The target is a lipocalin/cytosolic fatty-acid binding domain-containing protein from Knipowitschia caucasica.

Target sequence: MLLVVFLFALTLRFERTEALPCEKLLEPVDDHSEVRGKWFNLATTSNNEVFQGFMNRSLGSWKDITEDGNETVMIRHDNLNGQCVYRVARLTVSKNQVIYNFGKGQSKVQYTCKFIKTKKESVLGFLCDIDLFLQENSVGQFFILLGRTEHLSNKDKKHFEKMVECAGMTNIHYPPNEDMCGEDEE

Starting binder: MNDKEEIFAFLFGEMIFSPDNSEIIEELIKELIELIEELKSKGKSGEEIMDEALKFALEKRKEYKEKEQ

This is the structural model for those sequences.
Amino acid sequence: MLLVVFLFALTLRFERTEALPCEKLLEPVDDHSEVRGKWFNLATTSNNEVFQGFMNRSLGSWKDITEDGNETVMIRHDNLNGQCVYRVARLTVSKNQVIYNFGKGQSKVQYTCKFIKTKKESVLGFLCDIDLFLQENSVGQFFILLGRTEHLSNKDKKHFEKMVECAGMTNIHYPPNEDMCGEDEE
Amino acid sequence: MNDKEEIFAFLFGEMIFSPDNSEIIEELIKELIELIEELKSKGKSGEEIMDEALKFALEKRKEYKEKEQ
């Protein structure tokens, strides 16, 4: 009787090393207060050729995330081929999503995004669906790994690779992040 | 008919401009579509088109910023 219980406990112990399911690897952040502040783009991927091509030309990117009432405000800084570009995005919070609309009338793009947990508070996923309202269809997704510093550890890189696989994407771009734009630089 | 070009132009416009620049974005989209179609007719590769489109969009942004001042 006791030997059988002991053997059962041993088998449970050895079986606990299973890989995390994709639902856990893509678990959204519920408390968006955790996403405020400065974040560097450590890695990017997309299944949309235009987005992937554009992001592949970024030498370094960072954003500052703040709140303004019911909106999340992202001030984005990109070094595109040696030219610093400053942009502001206002995203509406809806449950565990942030929604960004670009354009007016019949020329609209919408991003529907979630912040995705990792094992660290200093590293955060940002996964967005891309829709064109003019055609009312999905044109793909992008997935960005954000870090509090410019450095991407090998452990975090491998973790993001699993997250990206779960999201159904493949090619990951790692910006060099060697020449970051300043807060007032443009 | 030119859905790929429109997707290209809208995403490029978003990547370069903020939402508050809607008039400039619409003008940029039209000009980018024309540029992309011209480059395709000349047999340019997808990478060459991306480079020229990015260069054009960054130049257009600079022009807009100068007018704001």

All structures and binding outcomes here were computed, and none was checked by experiment.

## Step 1: E6A and E47L

E6A with E47L was predicted to come out behind the template, the best design so far, which was kept. Binder position 6 made no steady contact either way. E47, in helix 3, had formed a salt bridge and a backbone hydrogen bond with target R57, which leucine only grazed. Losing that charge pair was the likelier cause.

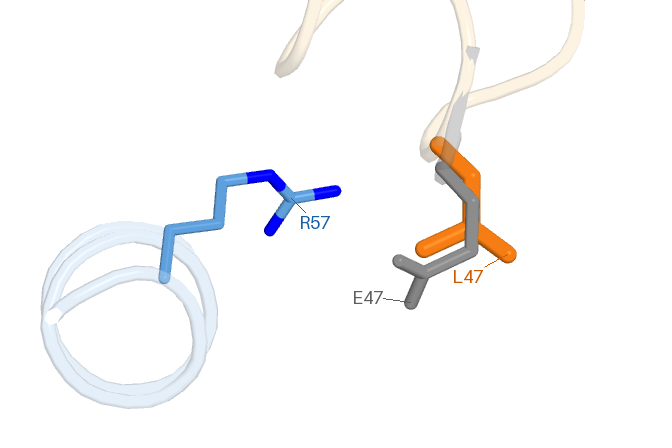
E47L beside target R57, with the old side chain gray, the new one orange and the target blue. These views use one predicted model apiece and draw its polar contacts as dashes; only those that persist from model to model count as bonds in the text.

## Step 2: E14Q and I16V

The binder was altered by E14Q and I16V in helix 1. Its predicted grip stayed about the same, and neither was kept. Neutral glutamine gave up E14's salt bridge to target R76 and hydrogen bonds to Y100 and Y111, but still packed on F102. The smaller valine barely reached target F54. Binder I7 gained contact with target Q135, though the contacts did not clearly explain this tolerance.

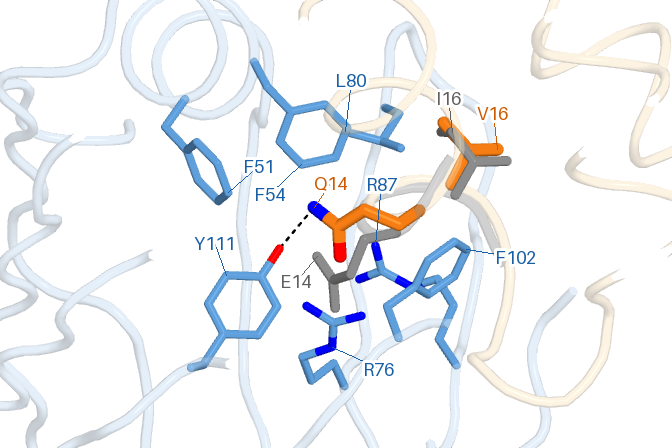
E14Q and I16V among target F54, R76, R87, F102 and Y111.

## Step 3: I25V and L54A

I25V and L54A made a far weaker binder in the prediction and were dropped. Shortening these side chains removed helix 2's packing on target F102 and most of binder position 54's contact with target R57. The pose shifted, and binder E14 lost target R76 and Y100. The larger side chains may have braced the binder in place.

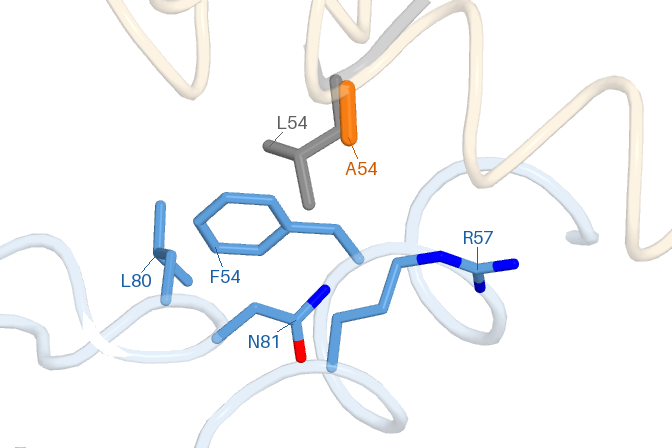
Binder mutation L54A near target F54, R57, L80 and N81.

## Step 4: S18D

After S18D, the binder was predicted to hold on about as tightly as the template, which stayed. Aspartate kept this loop residue's hydrogen bond to the backbone of target V88, so either small polar side chain seemed to serve.

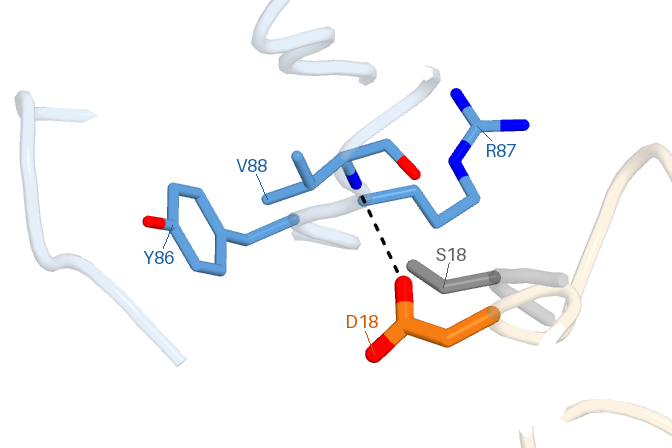
S18D beside target Y86, R87 and V88.

## Step 5: F10I and M15Q

F10I with M15Q was expected to finish level with the template and was not adopted. In helix 1, isoleucine packed on target S107 instead of V109, which binder L11 picked up. Glutamine, unbranched like methionine, preserved the packing on target F51 and F54 and the backbone hydrogen bond to R87.

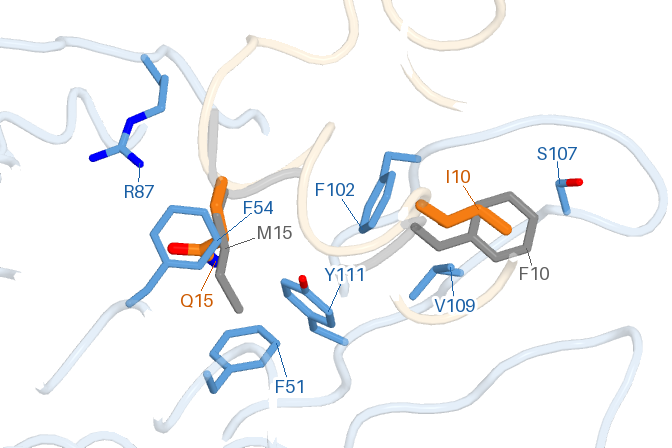
M15Q and F10I with target F51, F54, R87, S107 and V109.

## Step 6: E47D

The binder received E47D. Its modelled grip was essentially unchanged, so the template stood. The shorter aspartate lost the backbone hydrogen bond to target R57 but kept the salt bridge. Together with step 1, this suggested that charge mattered more than length here.

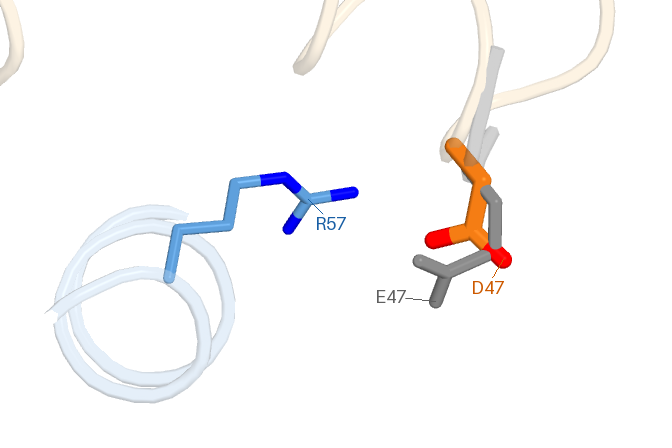
E47D next to target R57.

## Step 7: F8L and L58K

F8L and L58K left predicted binding far weaker and were rejected. No reliable pose emerged. In the template, binder F8 in helix 1 rested on target V50, and L58 in helix 3 on target L80 and Q83. Shrinking the first or charging the second could have spoiled that packing.

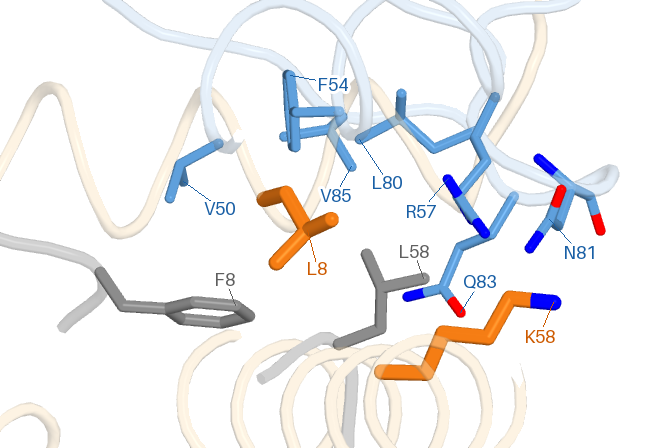
L58K and F8L, laid onto the earlier pose, near target V50, L80 and Q83.

## Step 8: M15R and M50F

After M15R and M50F, the binder was expected to hold far more loosely, so the template remained. The model could not place it confidently. Binder M15 had lain against target F51 and F54, close to R87, a plausibly poor setting for a positive charge. Binder M50, in helix 3, had packed on target G53 and R57. This step alone could not separate the mutations.

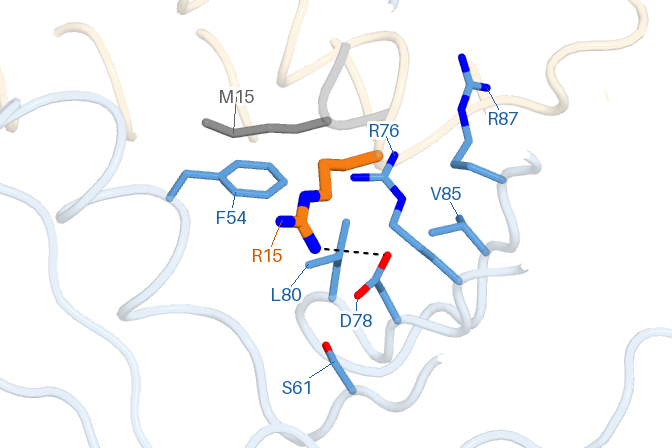
M15R among target F54, R76, L80, V85 and R87.

## Step 9: L58E

L58E was computed to fall far behind the template and was discarded. Again there was no dependable pose. Both charges had now fared badly at binder position 58, this one unaccompanied, suggesting a need for a nonpolar side chain near target L80 and Q83.

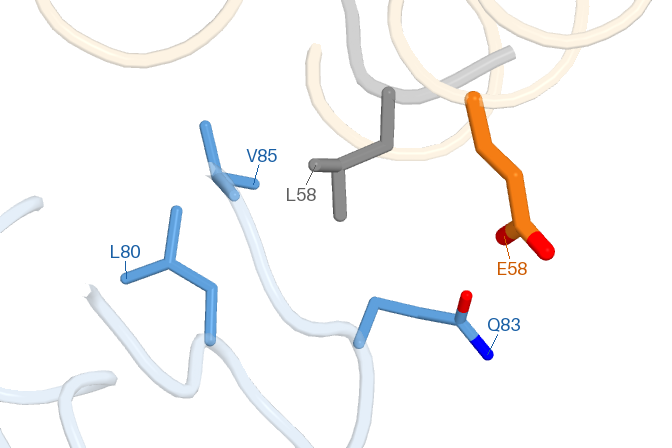
L58E facing target L80, Q83 and V85.

## Step 10: P19L

The binder's loop was changed by P19L. Its predicted hold was much as before, and proline was retained. Proline had packed on target Y100 and F102, whereas leucine found no steady partner, so that packing appeared dispensable.

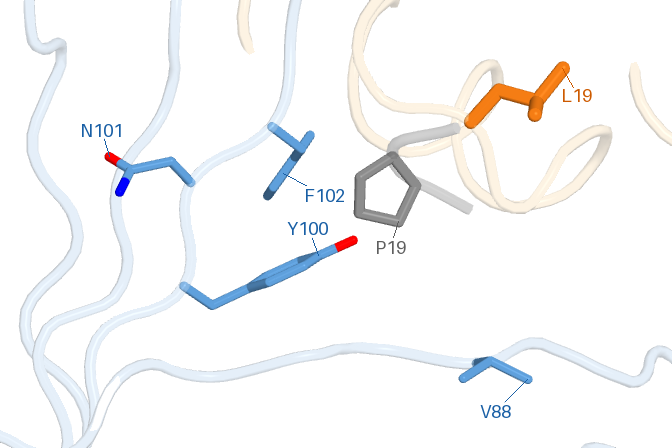
P19L near target V88, Y100, N101 and F102.

## Step 11: I25M

I25M gave an about equally good binder in the model and was not kept. Methionine lost the packing on target F102, and binder E14 lost target Y111, while binder F10 gained target G103. The F102 contact alone therefore seemed unlikely to explain step 3.

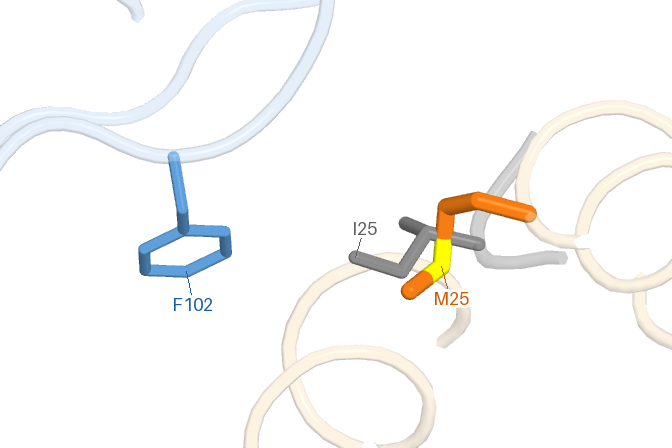
I25M beside target F102.

## Step 12: F10L and D51L

After F10L and D51L, the binder was predicted to cling far more loosely, and both were dropped. L10 still packed on target V109 and added S107. In helix 3, binder D51 had formed a salt bridge with target R57, whereas leucine only brushed R57 and N81. As in step 1, removing an acid beside R57 was the likelier cause, though it was not isolated.

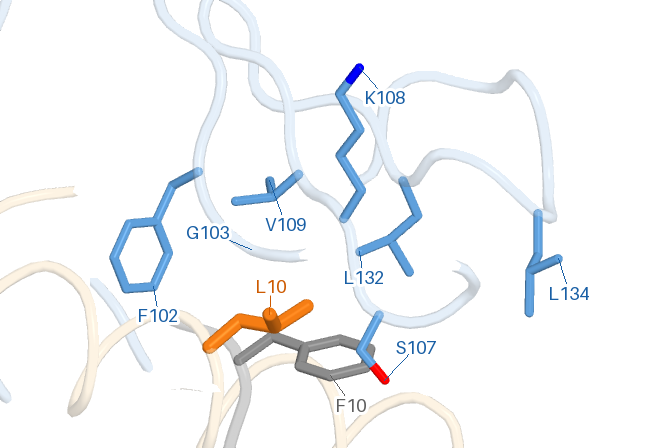
F10L among target F102, S107, V109, L132 and L134.

## Step 13: M50F

M50F alone was predicted to come out ahead and became the new template. The phenylalanine kept methionine's contacts with target G53 and R57 and also reached target V50 and F54. Glycine leaves room on a helix surface, which the flat ring probably filled. This evidently outweighed binder L54 and L58 losing target R57 and L80, respectively. It also pointed to M15R, alone or in combination, as the problem in step 8.

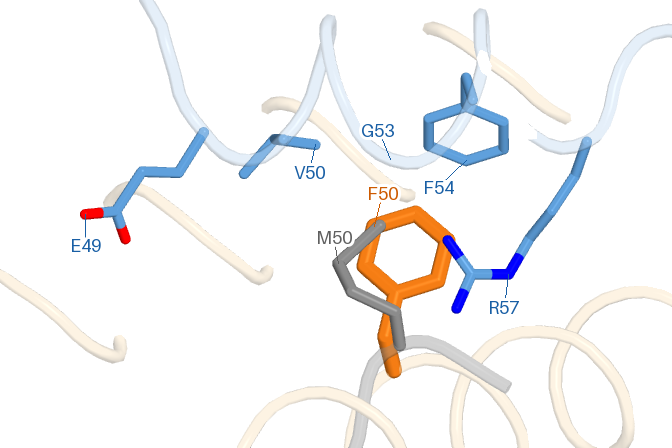
Binder mutation M50F against target V50, G53, F54 and R57.

## Step 14: E26D and R61S

The binder was altered by E26D and R61S. Its computed grip loosened, and the M50F template was kept. Binder position 26 had no steady contact either way. R61, in helix 3, had packed on target V85, hydrogen-bonded to the Y86 backbone and paired with E186. Serine, presumably too short, did none of this. Binder S18 also lost target V88, and a new salt bridge from binder E14 to target R87 did not make up the difference.

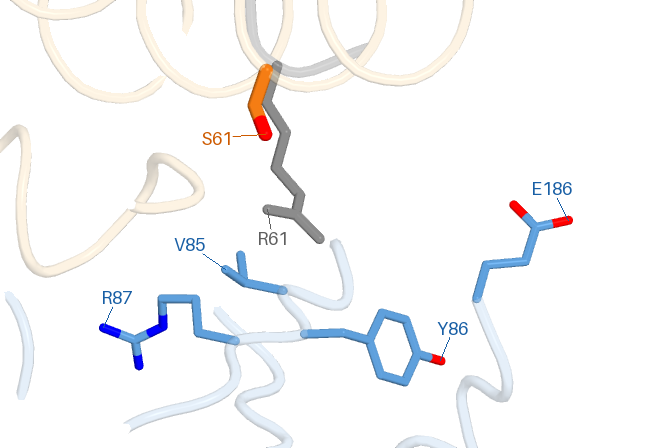
R61S near target V85, Y86, R87 and E186.

## Step 15: I16R and R61G

I16R and R61G produced a far weaker predicted binder and were set aside. No convincing pose was found. Glycine removed binder R61's side chain and could have destabilized its helix. Arginine replaced I16, which had packed on target F54, bringing positive charge near target R76 and R87. Either could have contributed.

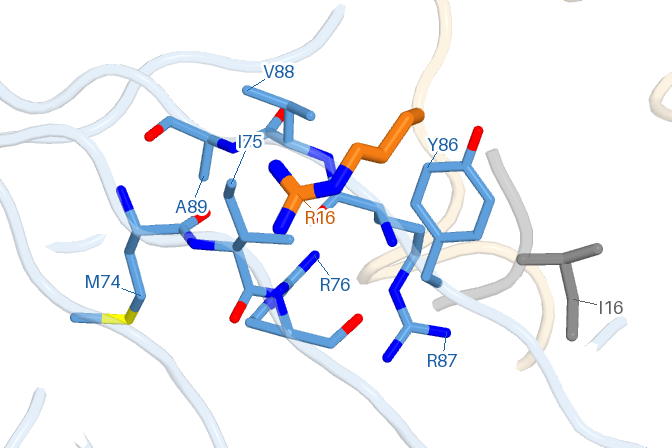
I16R, laid onto the earlier pose, near target R76, Y86, R87 and V88.

## Step 16: F17W and S22D

After F17W and S22D, the binder was modelled as holding more loosely, so the template stayed. In the loop, W17 gained a backbone hydrogen bond to target R87, while D22 in helix 2 packed on target K104 as serine had. However, binder F12 lost target V50 and binder E14 lost target Y100. The bulkier tryptophan may have nudged helix 1, although neither mutation was tried alone.

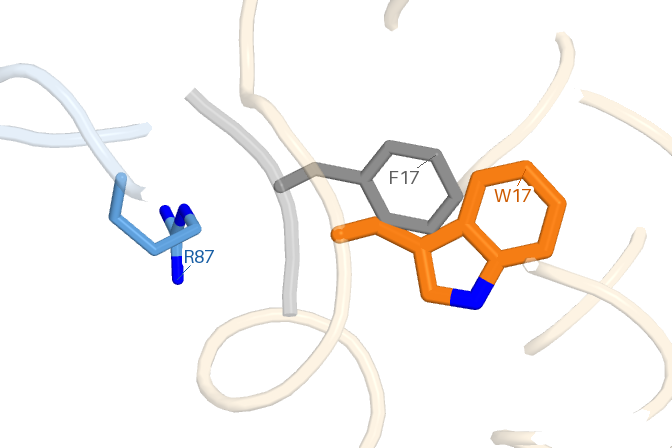
F17W beside target R87.

## Step 17: F10I and E47D

F10I with E47D was expected to finish ahead of the template and was adopted. I10 packed on target S107, where F10 in this template had touched K108, and D47 kept the salt bridge to target R57. Binder E6 gained target L134, and binder I7 traded target V139 for Q135, suggesting that helix 1 had settled differently. Both mutations had appeared in level steps before M50F, so the gain may have depended on their combination or on that background.

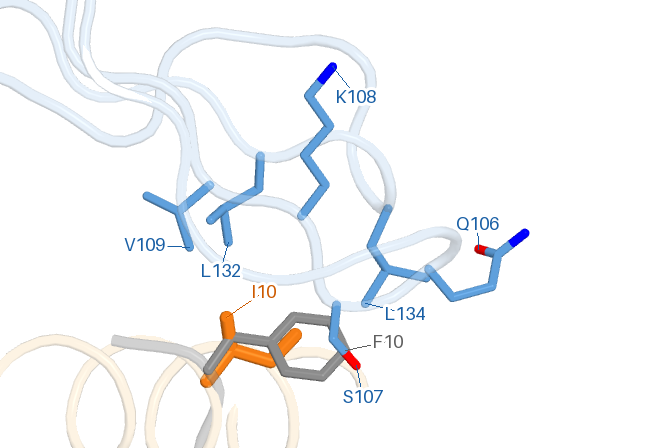
F10I among target S107, K108, V109, L132 and L134.

## What the predictions favored

The best design carried F10I, E47D and M50F, and was predicted to bind far better than the start, with a confidently modelled interface.

Final binder: MNDKEEIFAILFGEMIFSPDNSEIIEELIKELIELIEELKSKGKSGDEIFDEALKFALEKRKEYKEKEQ

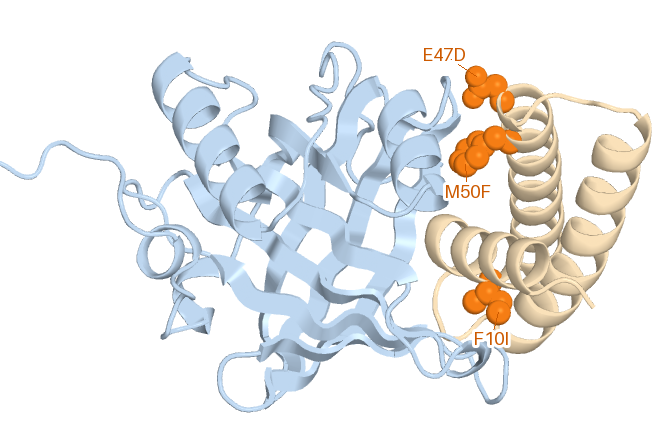
The final complex, with the target pale blue, the binder pale orange and the mutated side chains as orange spheres.

The predictions favored nonpolar cover for target V50, F51, G53 and F54. Binder F8, L11, F12, M15 and I16 supplied it from helix 1, and an aromatic ring at binder position 50 gave the only improvement traced to a single mutation. In helix 3, they favored acids at binder positions 47 and 51 for target R57, leucine at 58 near target Q83, and a long arginine at 61 reaching target V85 and Y86.

Elsewhere there was more freedom. Binder position 10 suited isoleucine, 18 accepted serine or aspartate, and 14 and 15 tolerated glutamine in the pairs tried. Losing the packing at 19 or 25 cost little by itself.

The clearest thing to avoid was a charge at binder position 58. On the evidence of paired mutations, the predictions also disfavored leucine in place of either acid, arginine at 15 or 16, shortening R61, shrinking I25 and L54 together, and combining F17W with S22D.